The starting design was a 63-residue minibinder for a STAS domain-containing protein from Amycolatopsis.

Target sequence: MVPQPRSADHPLTGWPTAGGHMSLRVHSPAAGTLLVEVTGEIDLGTARRLDRVLQDRVHPELAELVIDLDRVTFFSVAGLNSLLRAQLLADSAGAHLTVDAGRSQAVRRLFTLLPTDFDSVANVRPVP

Starting design: MSEEVKKLLEKLIEESPINKLLVEIFIKKYGEEEADKIILENMKKYDGEEIMDIILYFIQLKN

Here is the predicted structure of the unmutated complex.
């Protein structure tokens, strides 16, 4: 593998920095299940919107939270931190979180590189 | 590792367990010497949040 430190591509070329496009579809396919379908780019700004939707919808009687990332085209560190917060929120509600990468290459590449699943990361208390 | 990079990475690690995980993966992949060079070059152009995305970029590069 040859790195590209001085090529036409910079490390962040093509990366959204903020204000990417994201849409959410939220529904309940079964009693006690909340499904959140994410389309587009998860960056700092859009991750905040995802956080807000989850905070508004996750409640103590929820049994399962599913975050479907099938149509995600970009996934930043802000996105990872948003999923950690979703895990903590689900834990506090007594719900089981499932994060589904679906066909998203952006998400699949990341998940194949990580040594642990998302639950392992969530076992560490976040620093405010 | 240079003191400037060490201070930046320690700050980023303290901010989030996700940041800690990514920094650890990055250093394991590249070693301290190469990781230092990468961060030194980029910290003059980018802030801490962007540095974390740079780290993620380098983690994802194919070997």
């Amino acid at each position: 593998m040859v790195p590209q430190p001085r090529s036409a591509d910079h490390p962040l070329t093509g990366w959204p920095t903020a204000g990417g496009h994201m849409s959410l579809r939220v529904h309940s396919p079964a009693a006690g299940t909340l499904l959140v379908e994410v389309t587009g780019e998860i960056d700092l700004g859009t991750a905040r919107r995802l956080d807000r939707v989850l905070q508004d919808r996750v409640h103590p009687e929820l049994a399962e939270l599913v975050i479907d990332l099938d149509r995600v085209t970009f996934f930043s560190v802000a996105g990872l931190n948003s999923l950690l917060r979703a895990q903590l929120l689900a834990d506090s509600a007594g719900a089981h979180l499932t994060v589904d990468a679906g066909r998203s290459q952006a998400v699949r590449r990341l998940f194949t590189l990580l040594p642990t699943d998302f639950d392992s990361v969530a076992n560490v208390r976040p620093v405010p | 590792m240079s003191e400037e990079v060490k201070k930046l990475l320690e700050k980023l690690i303290e901010e989030s367990p996700i940041n800690k995980l990514l920094v650890e993966i990055f250093i394991k992949k590249y070693g301290e010497e190469e990781a230092d060079k990468i961060i030194l070059e980029n910290m003059k152009k980018y802030d801490g949040e962007e540095i974390m995305d740079i780290i993620l970029y380098f983690i994802q590069l194919k070997n």

Two binder helices formed most of the interface. In helix 2, Ile18, Leu21 and Leu22 covered a hydrophobic target surface including Val77, Leu80, Leu84 and Pro115. Helix 4 lay against the target's Pro11, Leu12, Trp15, Val77 and Leu113, and its Asp53 hydrogen-bonded to the backbone of target Val77.

All structures and outcomes here were computed by structure prediction, and none was measured. Each step was compared with the parent sequence, meaning the best design up to that point.

## Step 1: positions 22 and 53

Isoleucine in place of Leu22 (helix 2), with valine in place of Asp53 (helix 4), gave a large predicted loss. Leu22 had rested on target Val77 and Leu80, and Asp53 against target Trp15. The variant could not be placed reliably. Valine cannot accept a hydrogen bond through its side chain, but either substitution could have been responsible.

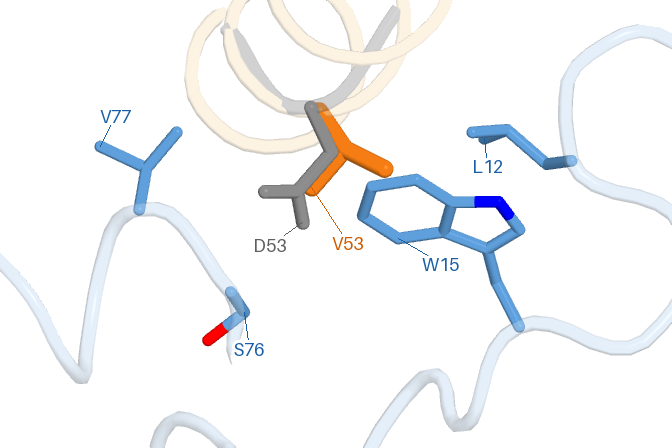
Valine in place of Asp53, laid onto the earlier pose near target Trp15 and Val77, with the old side chain gray, the new one orange and target residues blue. These views use one predicted model apiece and draw its polar contacts as dashes; a bond that most other predictions lack is treated as absent in the text.

## Step 2: position 56

Tyrosine in place of Leu56, in helix 4, was expected to help. Leucine had contacted target Ser76 and Val77, whereas the ring reached target Trp15, Val77, Leu110 and Leu113. The binder shifted, and its Asn19 gained a hydrogen bond to target Asn81. Wider hydrophobic coverage probably helped in this background. The variant became the parent sequence.

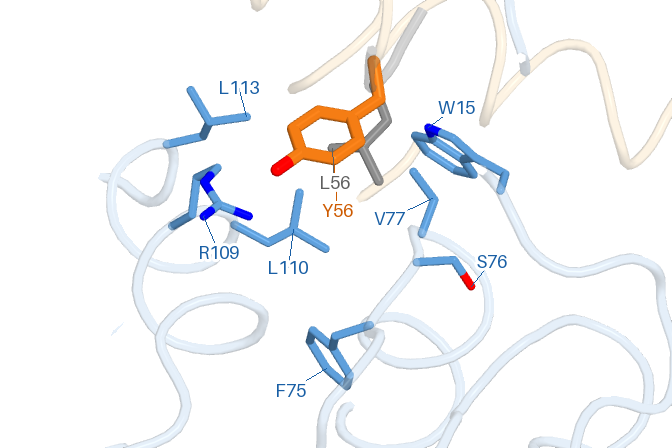
Tyrosine in place of Leu56, among target Trp15, Val77, Leu110 and Leu113.

## Step 3: positions 21 and 49

Predicted affinity was lower with glutamine in place of Leu21 (helix 2) and phenylalanine in place of Glu49 (helix 4). Leucine had covered target Leu114 and Pro115, but polar glutamine only grazed Pro115. Position 49 stayed against target Leu44. Lost hydrophobic contact was a possible cause, though neither substitution was tried alone.

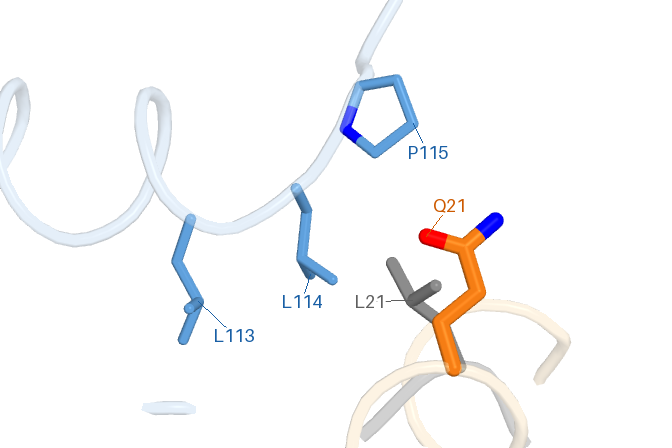
Glutamine in place of Leu21, near target Leu114 and Pro115.

## Step 4: positions 25 and 53

Methionine in place of Ile25 (helix 2) and leucine in place of Asp53 made a much poorer predicted binder. Position 25 went from brushing target Leu113 to resting on target Pro115. Leucine met target Leu44 and Val77 but lost aspartate's backbone hydrogen bond. The new nonpolar contacts apparently did not compensate for what the pair removed.

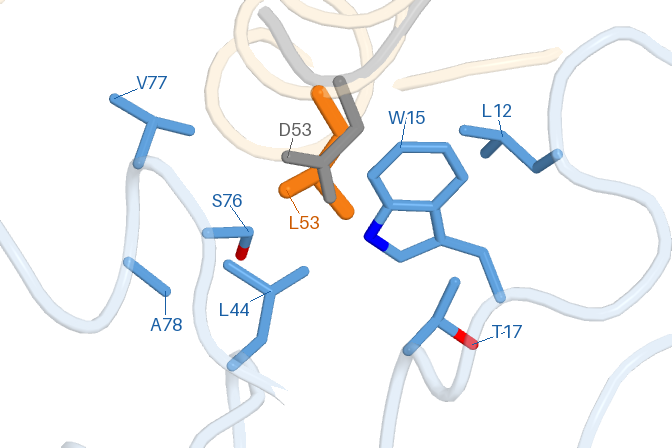
Leucine in place of Asp53, near target Trp15, Leu44 and Val77.

## Step 5: position 53

Methionine in place of Asp53 was expected to hurt badly. It touched target Trp15, Leu44, Ser76 and Val77, but the backbone hydrogen bond disappeared and the binder shifted. This single substitution suggested that polar anchoring mattered more here than extra packing.

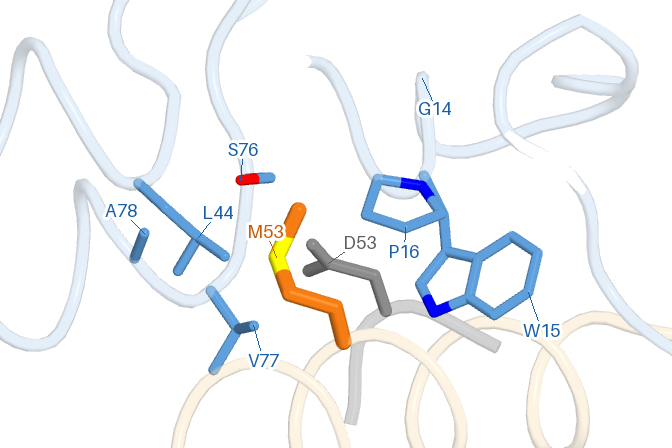
Methionine in place of Asp53, near target Trp15, Leu44, Ser76 and Val77.

## Step 6: position 53

With histidine in place of Asp53, predicted affinity was far lower. No trustworthy binding arrangement emerged. Histidine can form hydrogen bonds, so polarity alone seemed insufficient, and the carboxylate's charge or shape may have been needed.

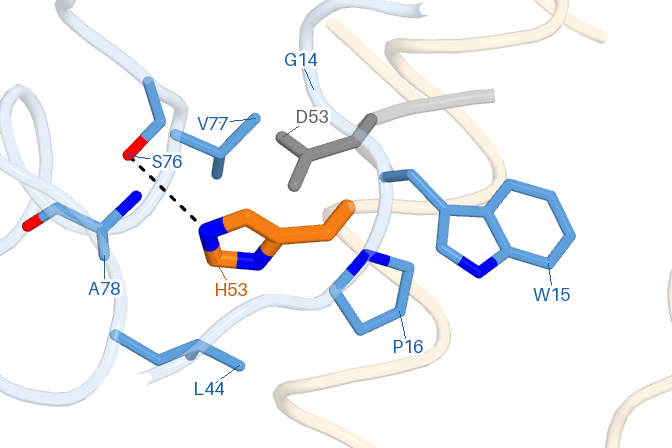
Histidine in place of Asp53, with target Trp15, Ser76 and Val77.

## Step 7: positions 21 and 57

Alanine in place of Leu21, with arginine in place of Tyr57 (helix 4), left predicted affinity about the same. Alanine scarcely reached target Leu114 and Pro115. Arginine kept tyrosine's contact with target Pro11, added target Trp15, and hydrogen-bonded to the target backbone at Pro11 and Thr13. A loss and a gain may have cancelled. The parent sequence stayed.

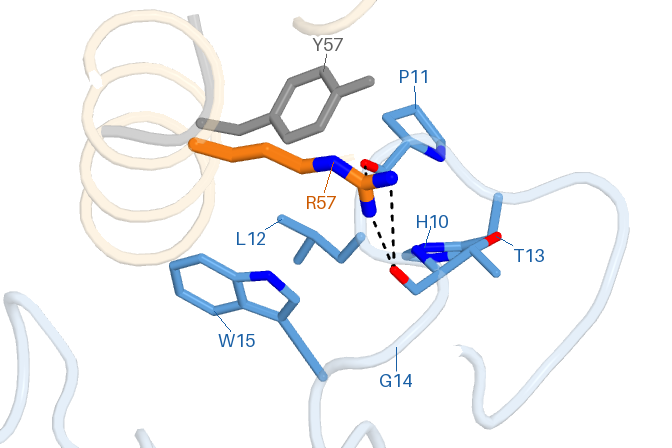
Arginine in place of Tyr57, beside target Pro11, Thr13 and Trp15.

## Step 8: position 56

Isoleucine in place of Tyr56 brought a predicted loss. It retained target Val77, Leu110 and Leu113 but missed Trp15. Binder Ile18, Leu22 and Phe58 also lost contacts, while binder Gln60 gained hydrogen bonds to target Arg109. The smaller, beta-branched side chain perhaps fitted this pose less well.

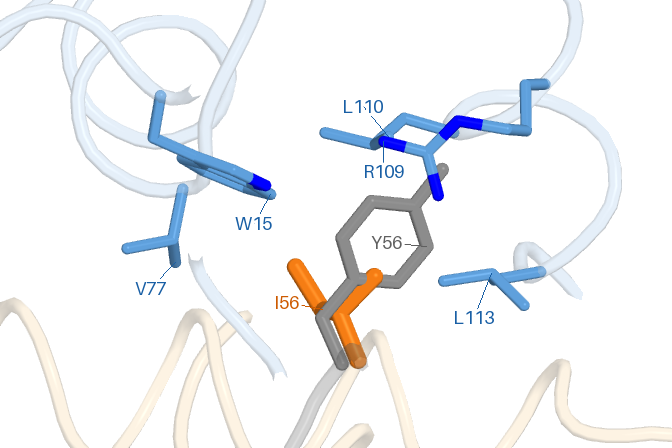
Isoleucine in place of Tyr56, near target Trp15, Val77, Leu110 and Leu113.

## Step 9: positions 21 and 53

A large predicted loss followed methionine in place of Leu21 and serine in place of Asp53. The variant had no dependable pose, so its contacts could not be compared. Short, neutral serine was the likelier cause given the earlier results at 53, but it was not tested alone.

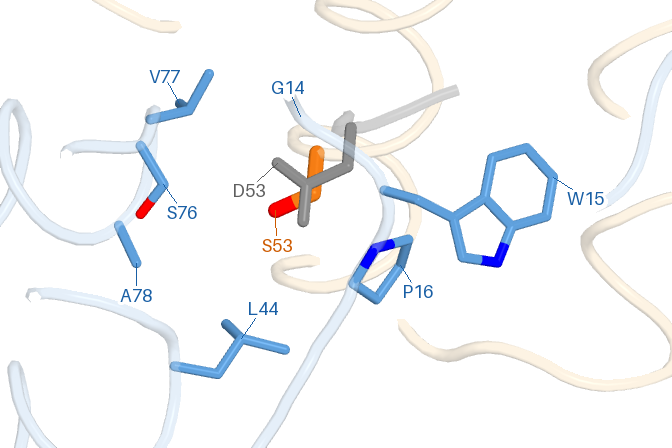
Serine in place of Asp53, with target Trp15, Ser76 and Val77.

## Step 10: position 19

Glutamine in place of Asn19, in helix 2, gave a far poorer predicted binder. Both amides hydrogen-bonded to target Asn81, although binder Ile18 lost its contact with that residue. So small a difference did not explain the size of the loss.

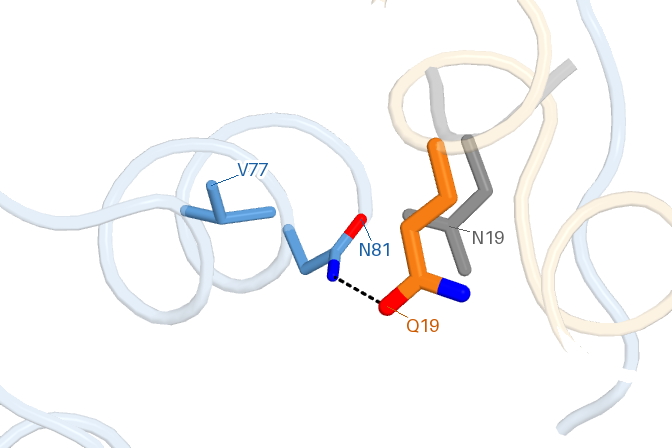
Glutamine in place of Asn19, beside target Val77 and Asn81.

## Step 11: position 50

Glutamine in place of Glu50, in helix 4, made little predicted difference and was not kept. A faint contact with target Leu44 gave way to one with target Leu12, and binder Glu49 formed a salt bridge with target Arg48. The charge at this peripheral position seemed dispensable.

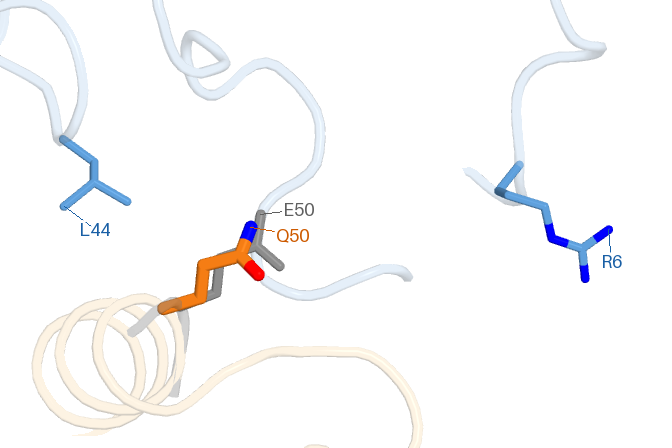
Glutamine in place of Glu50, with target Arg6 and Leu44.

## Step 12: position 53

Predicted affinity was higher with glutamate in place of Asp53. Glutamate kept the Trp15 contact and Val77 backbone bond on the target, and added hydrogen bonds to target Ser76 and the Ala78 backbone. Binder Glu49 also paired with target Arg48. The extra methylene probably brought the carboxylate closer to the start of a target helix, where exposed backbone NH groups favor a negative charge. This became the parent sequence.

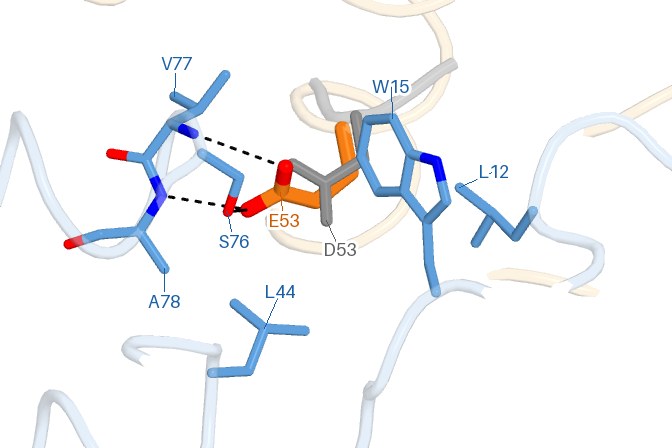
Glutamate in place of Asp53, beside target Ser76, Val77 and Ala78.

## Step 13: position 42

Tryptophan in place of Asn42, in helix 3, was expected to hurt. Asparagine had only skimmed target Pro11, and the large ring found no consistent partner on the target. The contacts offered no clear reason for the loss.

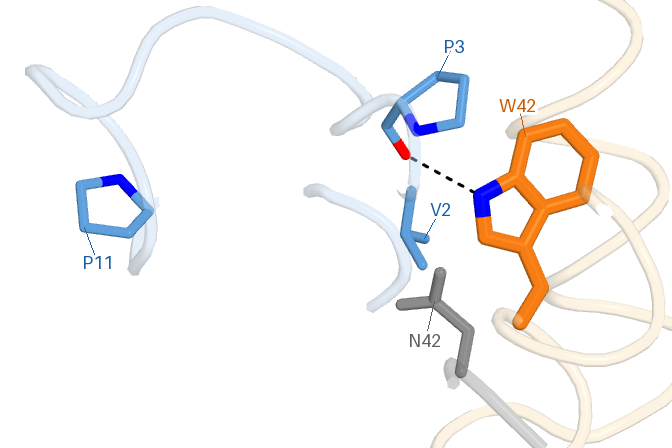
Tryptophan in place of Asn42, with target Val2, Pro3 and Pro11.

## Step 14: positions 53 and 60

Phenylalanine in place of Glu53 and tyrosine in place of Gln60, both in helix 4, lowered predicted affinity sharply. The variant's position on the target was uncertain. Gln60 had made only marginal contact with target Trp15 and Arg109, so removing glutamate's hydrogen bonds was the more plausible cause, though it was not isolated.

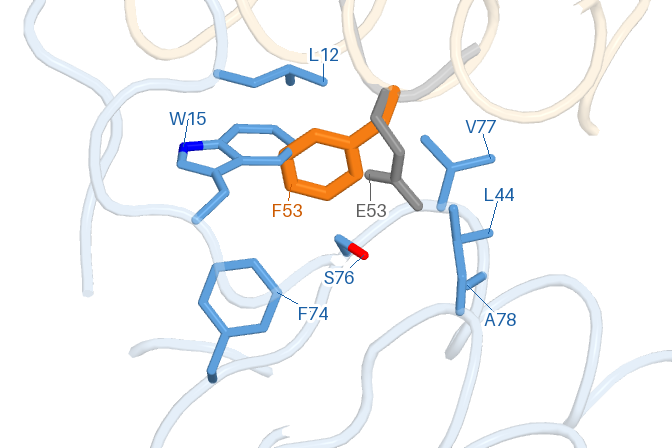
Phenylalanine in place of Glu53, laid onto the earlier pose near target Ser76, Val77 and Ala78.

## Step 15: positions 21 and 56

Isoleucine in place of Leu21, with leucine in place of Tyr56, produced a predicted gain. Position 21 exchanged target Leu114 for Pro115 and kept target Val121. The restored Leu56 lay on target Ser76, Val77 and Leu110, giving up Trp15 and Leu113. The binder shifted, and its Glu53 lost the bond to target Ser76.

These contacts did not explain the gain, and neither substitution could be credited alone. Tyrosine's earlier advantage may have depended on the surrounding sequence. Both substitutions entered the parent sequence.

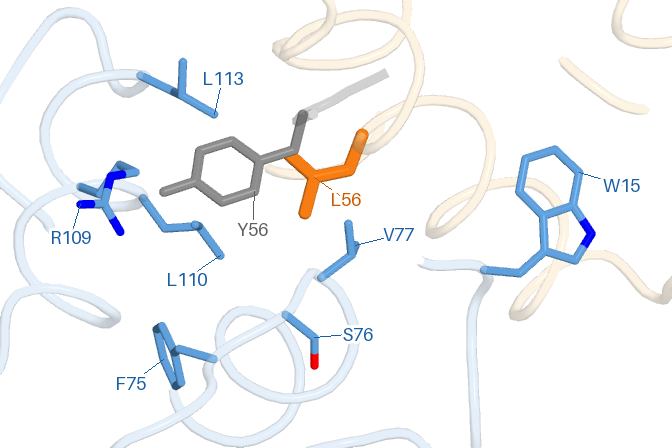
Leucine in place of Tyr56, near target Ser76, Val77 and Leu110.

## Step 16: positions 49 and 61

Predicted affinity held about level with proline in place of Glu49 and methionine in place of Leu61, a loop residue. Proline made lighter contact with target Leu44, and neither residue at 61 engaged the target consistently. Proline is often tolerated at the start of a helix, which may have applied here. Neither substitution was kept.

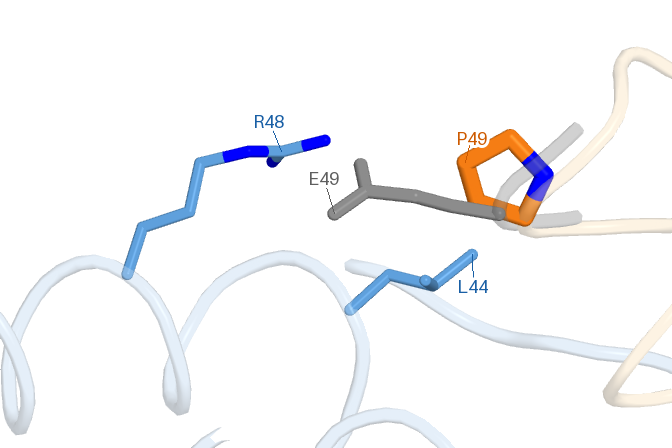
Proline in place of Glu49, near target Leu44 and Arg48.

## Step 17: position 50

Proline in place of Glu50 made a poorer predicted binder. Both residues just brushed target Leu44, but the binder moved and its Glu49 lost contact with Leu44. Since glutamine had been tolerated, proline's backbone constraint was a likelier cause than the lost charge.

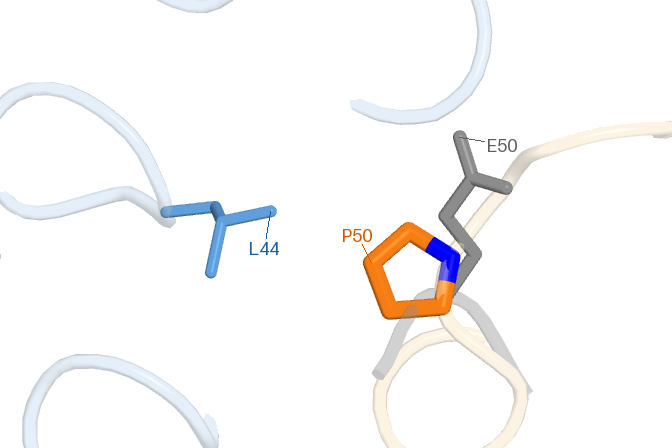
Proline in place of Glu50, near target Leu44, with the old binder laid onto the new pose.

## Step 18: position 19

Histidine in place of Asn19 was predicted to be roughly neutral. It preserved the hydrogen bond to target Asn81, while the binder shifted and its Gln60 bonded to target Arg109. Glutamine had also kept the Asn81 bond, so that bond alone could not account for the outcomes here. The parent sequence was retained.

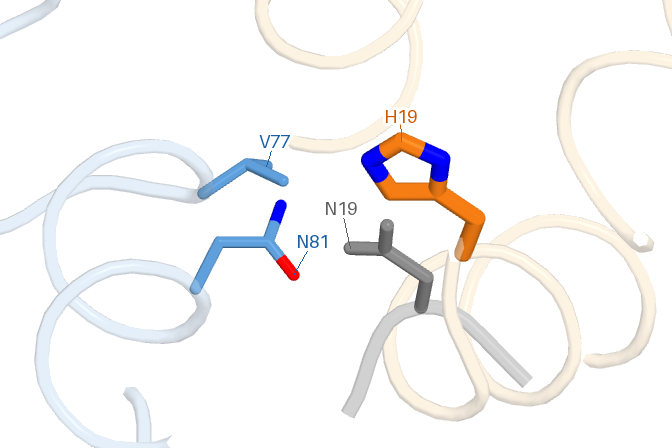
Histidine in place of Asn19, beside target Val77 and Asn81.

## The resulting design and its interface

The best design came from step 15. It differed from the start by isoleucine in place of Leu21 and glutamate in place of Asp53, and was a much better predicted binder with a confidently modelled interface.

Final design: MSEEVKKLLEKLIEESPINKILVEIFIKKYGEEEADKIILENMKKYDGEEIMEIILYFIQLKN

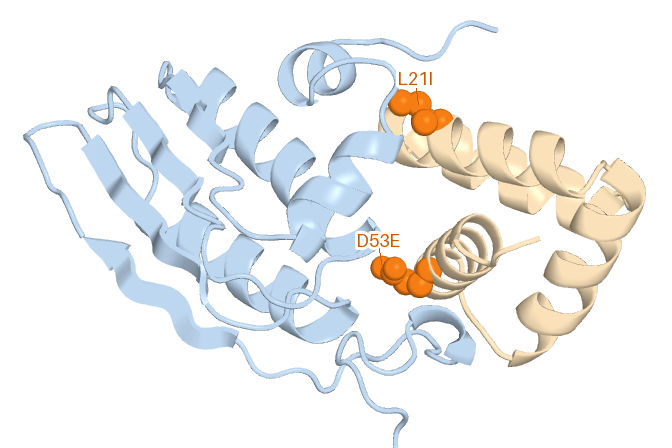
The whole final complex, with the target pale blue, the binder pale orange and the side chains that differ from the start as orange spheres.

Above all, the predictions favored an acidic side chain at binder position 53, preferably glutamate, bonded to the target backbone at Val77 and Ala78. Every variant without an acid there suffered a large predicted loss.

Around this anchor, the favored design used hydrophobic side chains. Binder Ile18, Ile21 and Leu22 covered target Leu80, Leu84, Pro115, Val121 and Val77. Binder Leu56 and Ile59 reached target Leu110 and Leu113, while Ile54, Tyr57 and Phe58 met target Trp15. Whether leucine or tyrosine suited position 56 appeared to depend on the other residues.

Facing target Asn81, the predictions favored asparagine or histidine at binder position 19. They argued against glutamine there, and against tryptophan at 42, proline at 50 and isoleucine at 56.